The target is a head-tail connector protein from Bacillota, or possibly one domain of it.

Target sequence: MIVSVEEMKKYLRVDFEDDDDLIEAFIGSAQRKIQDILRCDDMTEFENNNSVRVAIMFVVAFLYEHREEADHEELNLTLRAMLSNLRGVDF

Starting nanobody, numbered sequentially along the chain: QVQLVESGGGLVQAGGSLRLSCAASGSISSFDIMGWYRQAPGKQRELVAAILPYDLLFYADSVKGRFTLSRDNAKNTVYLQMNSLKPEDTAVYYCNVLAGGSYWGQGTQVTVSS

The predicted pose of the binder on its target:
């Protein structure tokens, strides 16, 4: 994982363990969403990319607070803006 | 409903600094996204910086290390401190809030001369 559960808990300011499995699932969902946006099969090339790390953290935070929301339009709009430069490297 | 008022744009020489302000009216929560976009003539509007949930900060690579985004919750205002300005930073800067809808300011011109 590009972002660990412990790292994510620090950002969310969570100091208990009850949501660890949920946070892990959200990290996985965030990575898949970003892979779809970037049209990549493997996130290995982005392991040290700060924009990708921040995007993962943003999606996890969004899911953690809004996990019952049906419409993620605002999330997707922001993600595409954050990742726009990385989409331009595909040749 | 959210109304946004930007200020602080202007003309500055390369290497100079400007501070943009965006005062928001209406309800803004800690889960809303506030940020700055810019659009130069003939180019697409691009995200410059944003405050994301839990005060997570995003900066475009082109401005990282030079621009600082901050928020004053008491005034419901975000600030973009722009240092080491380059001619390439010349654009109309727009404040944006995503709060159950997308709200935009009218824009403020920043011009950086060489």
């Amino acid at each position: 994982m590009i972002v660990s559960v412990e790292e994510m808990k620090k950002y969310l300011r969570v100091d208990f363990e009850d949501d660890d499995d949920l946070i892990e699932a959200f990290i996985g969902s965030a990575q898949r969403k970003i892979q779809d946006i970037l049209r990549c099969d493997d996130m290995t090339e982005f392991e040290n990319n700060n924009s990708v790390r921040v995007a993962i953290m943003f999606v996890v935070a969004f899911l953690y607070e809004h996990r019952e929301e049906a419409d993620h339009e605002e999330l997707n709009l922001t993600l595409r803006a954050m990742l726009s430069n990385l989409r331009g490297v595909d040749f | 409903q959210v109304q946004l008022v930007e200020s602080g744009g202007g003309l500055v020489q390369a290497g100079g600094s400007l501070r943009l302000s965006c005062a928001a009216s209406g309800s803004i929560s800690s889960f809303d996204i506030m940020g700055w976009y810019r659009q130069a003539p003939g180019k697409q509007r691009e995200l410059v910086a944003a405050i994301l949930p839990y005060d997570l900060l995003f900066y475009a690579d082109s401005v990282k290390g030079r621009f600082t985004l901050s928020r004053d919750n008491a005034k419901n205002t975000v600030y973009l401190q722009m240092n080491s300005l380059k001619p390439e930073d010349t654009a109309v800067y727009y404040c944006n809030v995503l709060a159950g809808g997308s709200y935009w300011g009218q824009g403020t011109q920043v011009t950086v001369s060489s």

All structures and outcomes here are computed predictions, and none has been confirmed by experiment.

## Step 1: F58→W + G101→K

The binder's framework-adjacent F58, in CDR2, lies against target V54 and M82, while G101 in CDR3 hydrogen-bonds through its backbone to target E74. With both substitutions, the nanobody is predicted to bind better and becomes the working design. W58 keeps target M82, K101 finds no steady partner, and the pose shifts, letting binder D32 hydrogen-bond to target H66. The gain may come from this repositioning, but neither substitution can be credited alone.

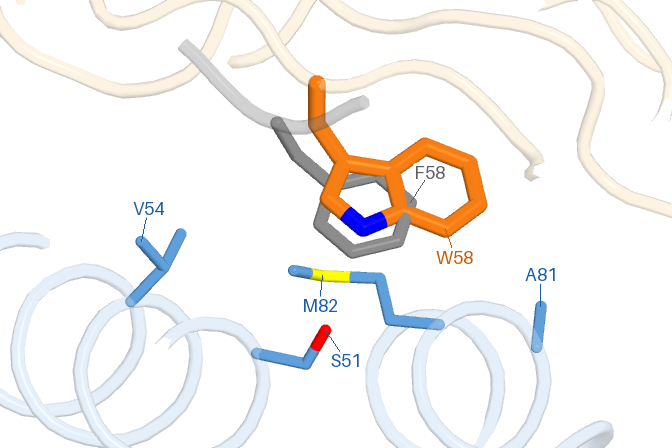
F58→W near target S51, V54, A81 and M82, with the old side chain gray, the new one orange and target residues blue. In every panel, a dashed line is a polar contact in that particular model; the text counts only contacts that most of the models share.

## Step 2: F31→N + Y54→W

In CDR1, F31 touches target E65 and H66. Y54 in CDR2 rests on target Y11 and L12 and hydrogen-bonds to E65. The pair is predicted to bind far worse and is dropped. No reliable pose emerges, so there are no new contacts to explain the loss.

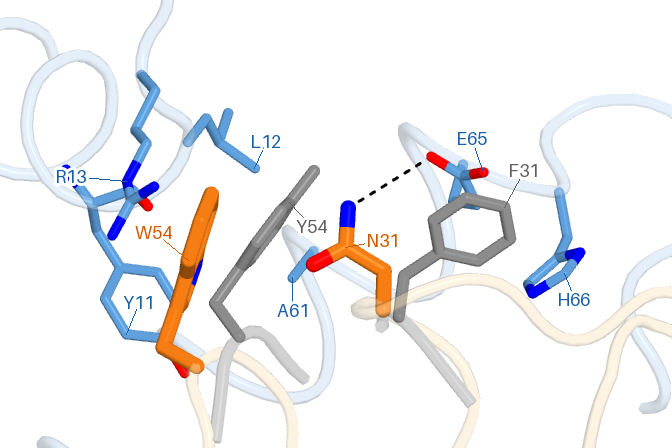
F31→N + Y54→W near target Y11, L12, E65 and H66.

## Step 3: Y54→H + G100→R

Binder Y54 has the contacts just described, and G100 in CDR3 shares a backbone hydrogen bond with target D71. This variant is predicted to bind better, and both substitutions are kept. H54 gives up the bond to target E65 but reaches R13, while R100 forms a salt bridge with target E69. Binder L98 also gains target F58 and T78. Charge pairing and added packing could both contribute.

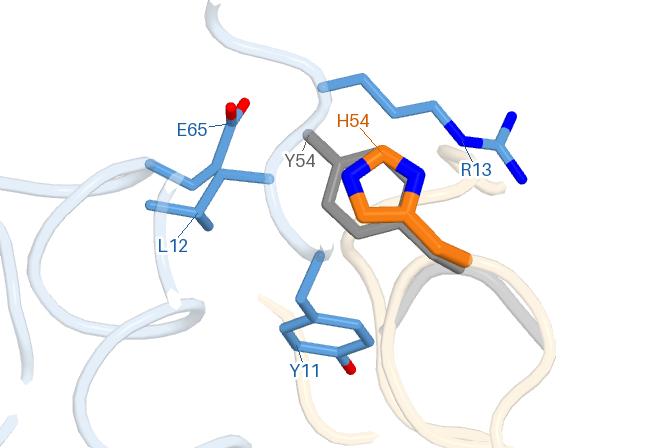
Y54→H near target Y11, L12, R13 and E65.

## Step 4: L56→W

L56 in CDR2 sits against target Y11, V54 and M57, a largely hydrophobic patch. Tryptophan here is predicted to bind far worse, so leucine stays. W56 misses target M57, the pose moves, and binder L98 loses target F58. The ring is probably too bulky to fit as leucine does.

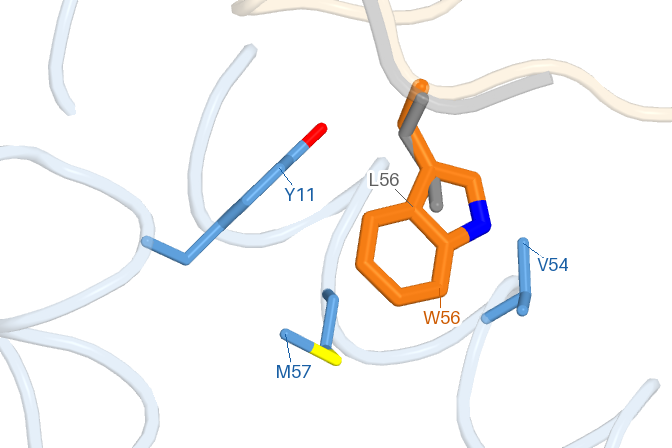
L56→W near target Y11, V54 and M57.

## Step 5: L56→E

The same leucine, touching target Y11, V54 and M57, now becomes an acid. The result is predicted to bind far worse and is set aside. E56 only grazes target Y11 and V54, likely because a carboxylate is costly to remove from water without a partner for its charge.

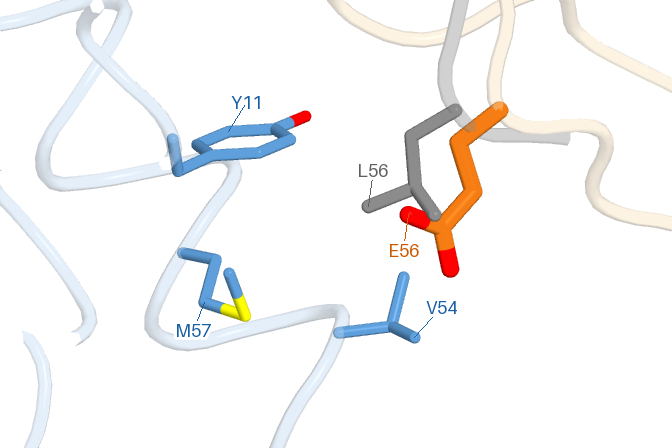
L56→E near target Y11, V54 and M57.

## Step 6: P53→L

P53 in CDR2 touches target A61 and makes a backbone hydrogen bond to target Y11. With leucine, the nanobody is predicted to bind far better, making it the new working design. L53 retains the hydrogen bond and trades target A61 for Y11 and L12. Its longer nonpolar side chain may cover this surface more fully, and removing proline may also relax the loop.

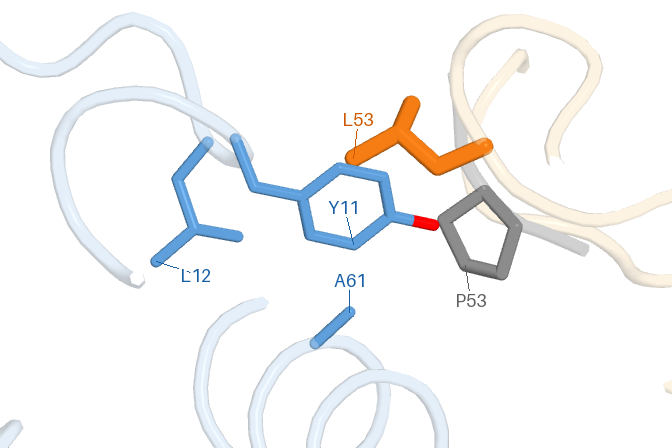
P53→L near target Y11, L12 and A61.

## Step 7: I33→M

I33 in CDR1 rests on target F58. The methionine variant is predicted to bind better and is carried forward. M33 only brushes target F58 and T78, so its own contacts do not explain the gain. The benefit may be indirect: binder D32 picks up target F62 and regains its hydrogen bond to H66, and binder W58 hydrogen-bonds to target S51.

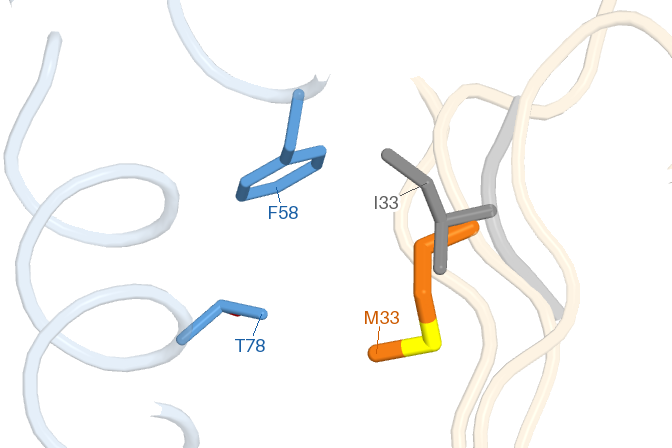
I33→M near target F58 and T78.

## Step 8: D32→S + L98→I

Binder D32 touches target F62 and hydrogen-bonds to H66, while L98 in CDR3 contacts target F58 and E74. Together the substitutions are predicted to bind worse, and neither is kept. S32 loses the hydrogen bond, and I98 contacts target F62 and T78 in place of leucine's partners. Either change could be responsible.

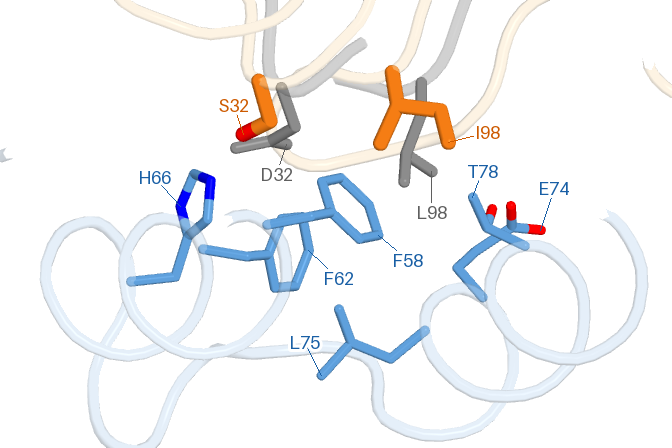
D32→S + L98→I near target F58, F62, H66, E74 and T78.

## Step 9: L56→I + W58→Y

Binder L56 covers target Y11, V54 and M57. W58 lies against target S51, V54 and M82 and hydrogen-bonds to S51. This combination is predicted to bind far worse, leaving the working design unchanged. I56 keeps all of leucine's partners, whereas Y58 loses target S51 and V54 and hydrogen-bonds to the M82 backbone. The smaller ring looks like a cause, but this pair cannot establish that.

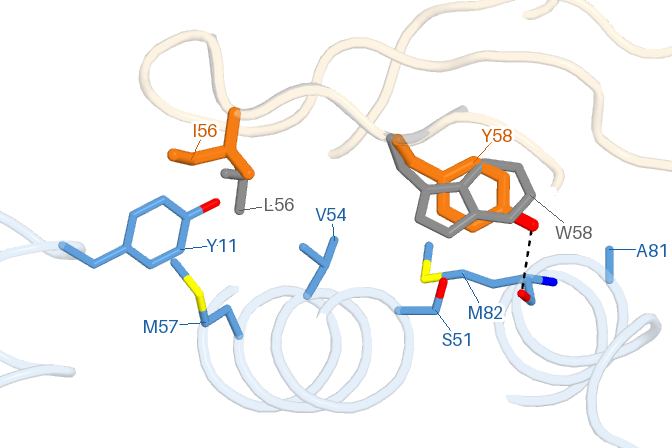
L56→I + W58→Y near target Y11, S51, V54, M57 and M82.

## Step 10: L56→Q

Glutamine replaces the binder leucine that contacts target Y11, V54 and M57. It is predicted to bind far worse and is discarded. Q56 loses target M57, and binder W58 loses target S51. Even an uncharged polar group seems poorly suited to this patch.

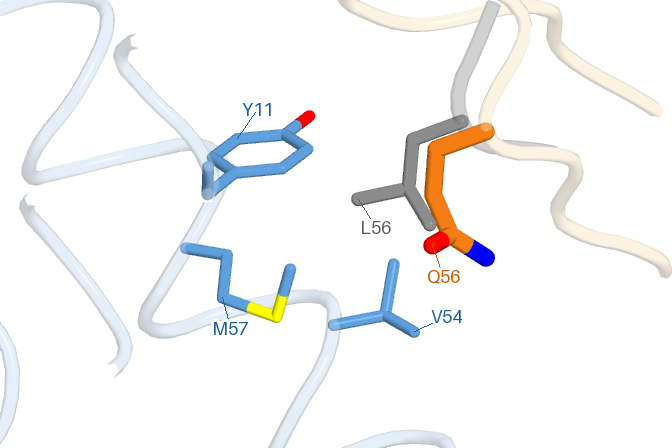
L56→Q near target Y11, V54 and M57.

## Step 11: L98→F + R100→Q

Binder L98 contacts target F58 and E74, and R100 now leans on target H66. The substituted nanobody is predicted to bind worse, so both residues stay as they were. F98 adds target F62 and L75, and Q100 adds a hydrogen bond to H66. The extra contacts bring no net gain, perhaps because of crowding or the lost positive charge.

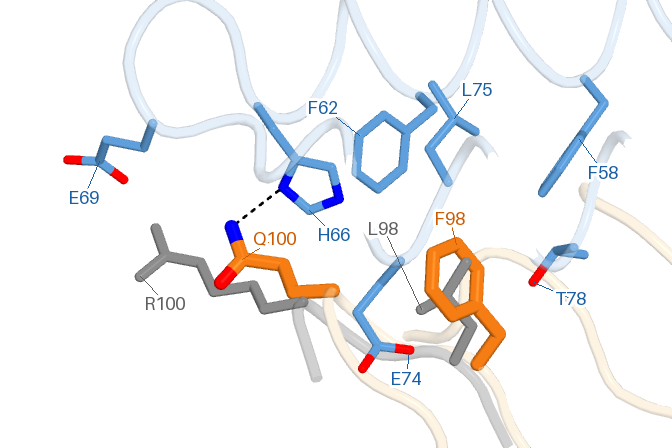
L98→F + R100→Q near target F58, F62, H66, E74 and L75.

## Step 12: L56→I

This substitution from step 9 now comes alone, replacing the leucine against target Y11, V54 and M57. It is predicted to bind far worse and is not adopted. I56 touches the same residues, so contacts alone offer no explanation. Isoleucine branches closer to the backbone, which may spoil the fit or the loop's shape. Step 9 therefore need not reflect any harm from W58→Y.

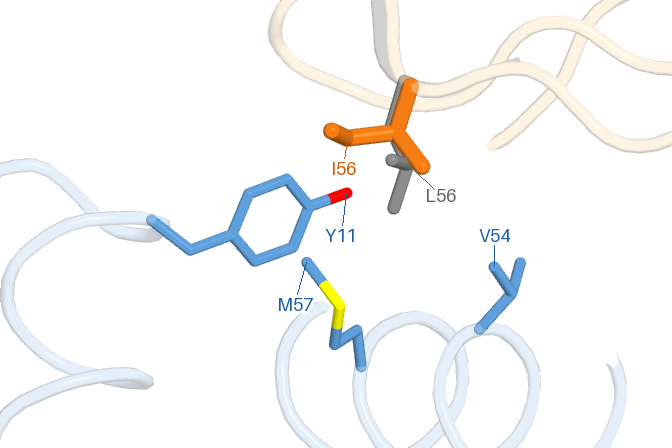
L56→I near target Y11, V54 and M57.

## Step 13: L52→M + L98→N

L52 in CDR2 and L98 in CDR3 both touch target F58, and L98 also meets target E74. Changing both gives a variant predicted to bind far worse, which is dropped. M52 extends to target V54 and M82, while N98 swaps leucine's contacts for a hydrogen bond to target T78. Lost hydrophobic packing at binder position 98 is a plausible cause, though it is not isolated here.

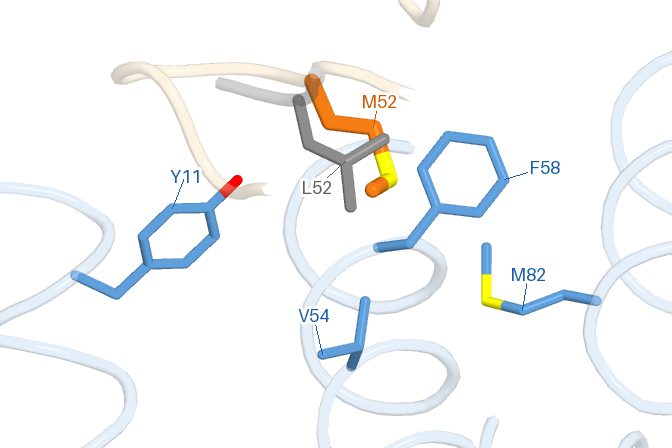
L52→M near target Y11, V54, F58 and M82.

## Step 14: D32→N + L52→M

Binder D32 engages target F62 and H66, and L52 rests on target F58. This pair is predicted to bind worse, and the working design stands. N32 preserves aspartate's contacts, and M52 again adds target V54 and M82. The contacts do not account for the decline, which could stem from the lost charge or methionine's greater flexibility.

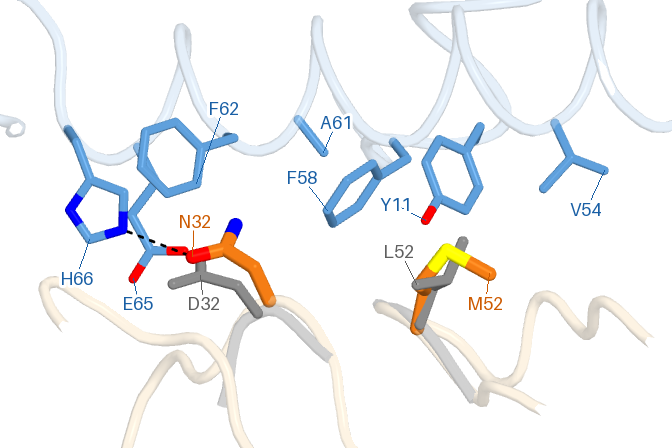
D32→N + L52→M near target V54, F58, F62, H66 and M82.

## Step 15: L98→T + S102→D

In CDR3, L98 touches target F58 and E74, and S102 also touches E74. The double substitution is predicted to bind far worse and is not kept. T98 loses target F58, and both new residues make only faint contact with the target. D102 also places an acid near target E74, where repulsion is possible.

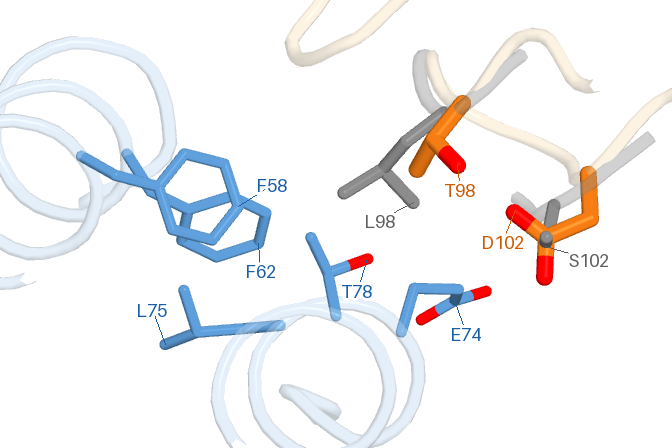
L98→T + S102→D near target F58, E74 and T78.

## Step 16: L98→T

Threonine alone now replaces the binder leucine that spans target F58 and E74. It is predicted to bind far worse, so L98 remains. T98 touches target E74 but not F58, probably being too short and polar to substitute for leucine. This change is enough to cause a large predicted loss without S102→D.

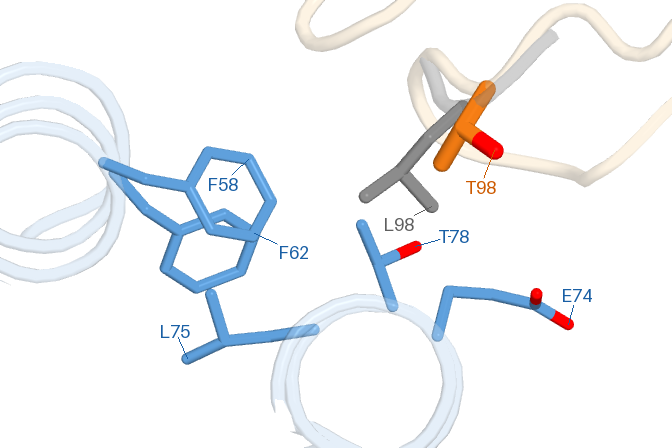
L98→T near target F58, E74 and T78.

## Step 17: L53→P + H54→Y

These substitutions restore two starting residues. Binder L53 makes a backbone hydrogen bond to target Y11, and H54 touches target Y11 and R13. The reverted design is predicted to bind worse and is set aside. P53 keeps the backbone bond and contacts target F58 and A61, while Y54 regains its bond to target E65 but loses R13. Binder W58 also loses target S51. The direction agrees with step 6, although the two reversions are not separated.

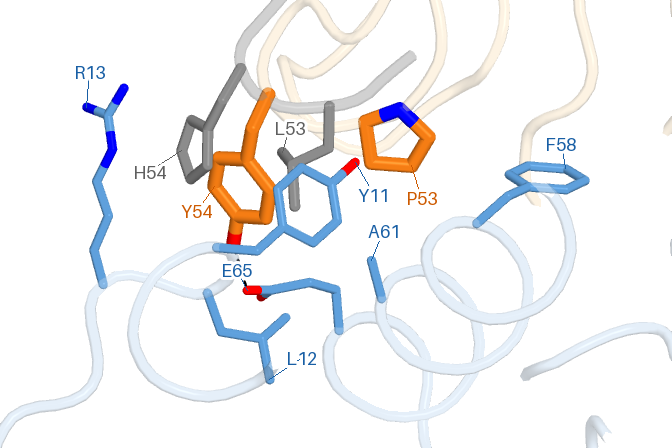
L53→P + H54→Y near target Y11, L12, R13, F58, A61 and E65.

## What the predictions favor

The best design is the one from step 7, carrying I33→M + P53→L + Y54→H + F58→W + G100→R + G101→K. It is predicted to bind far better than the starting nanobody, with a confidently modelled interface.

Final sequence: QVQLVESGGGLVQAGGSLRLSCAASGSISSFDMMGWYRQAPGKQRELVAAILLHDLLWYADSVKGRFTLSRDNAKNTVYLQMNSLKPEDTAVYYCNVLARKSYWGQGTQVTVSS

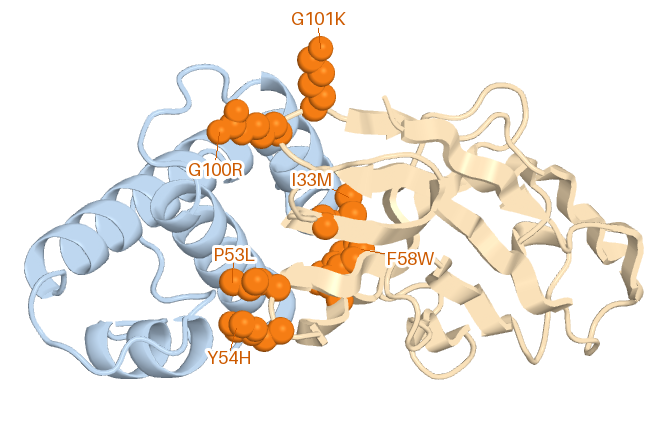
The whole final complex, with the target pale blue, the binder pale orange and side chains that differ from the start as orange spheres.

The predictions favor well-fitted hydrophobic side chains against the target's helices. The clearest preference is for leucine at binder position 56, against target Y11, V54 and M57, where bulkier, charged, polar and even isomeric replacements all fare far worse. Leucine is also favored at binder position 98, against target F58 and E74, and over proline at position 53, whose backbone bonds to target Y11. Methionine is preferred to isoleucine at binder position 33, apparently for indirect reasons.

Around this core, binder L52 touches target F58, W58 spans target S51, V54 and M82, and framework Y37 and L47 cover target A81 and M82 between them. Polar binder residues meet the target's loops, with H54 at target R13, and D32 and R100 at target H66. Evidence for these three, and for L52 and W58, comes only from paired substitutions and is less certain.

The predictions argue against replacing L56, putting short polar residues at binder position 98, or returning proline to position 53. They also caution against assuming that a similar side chain, or one that touches more target residues, will fit better.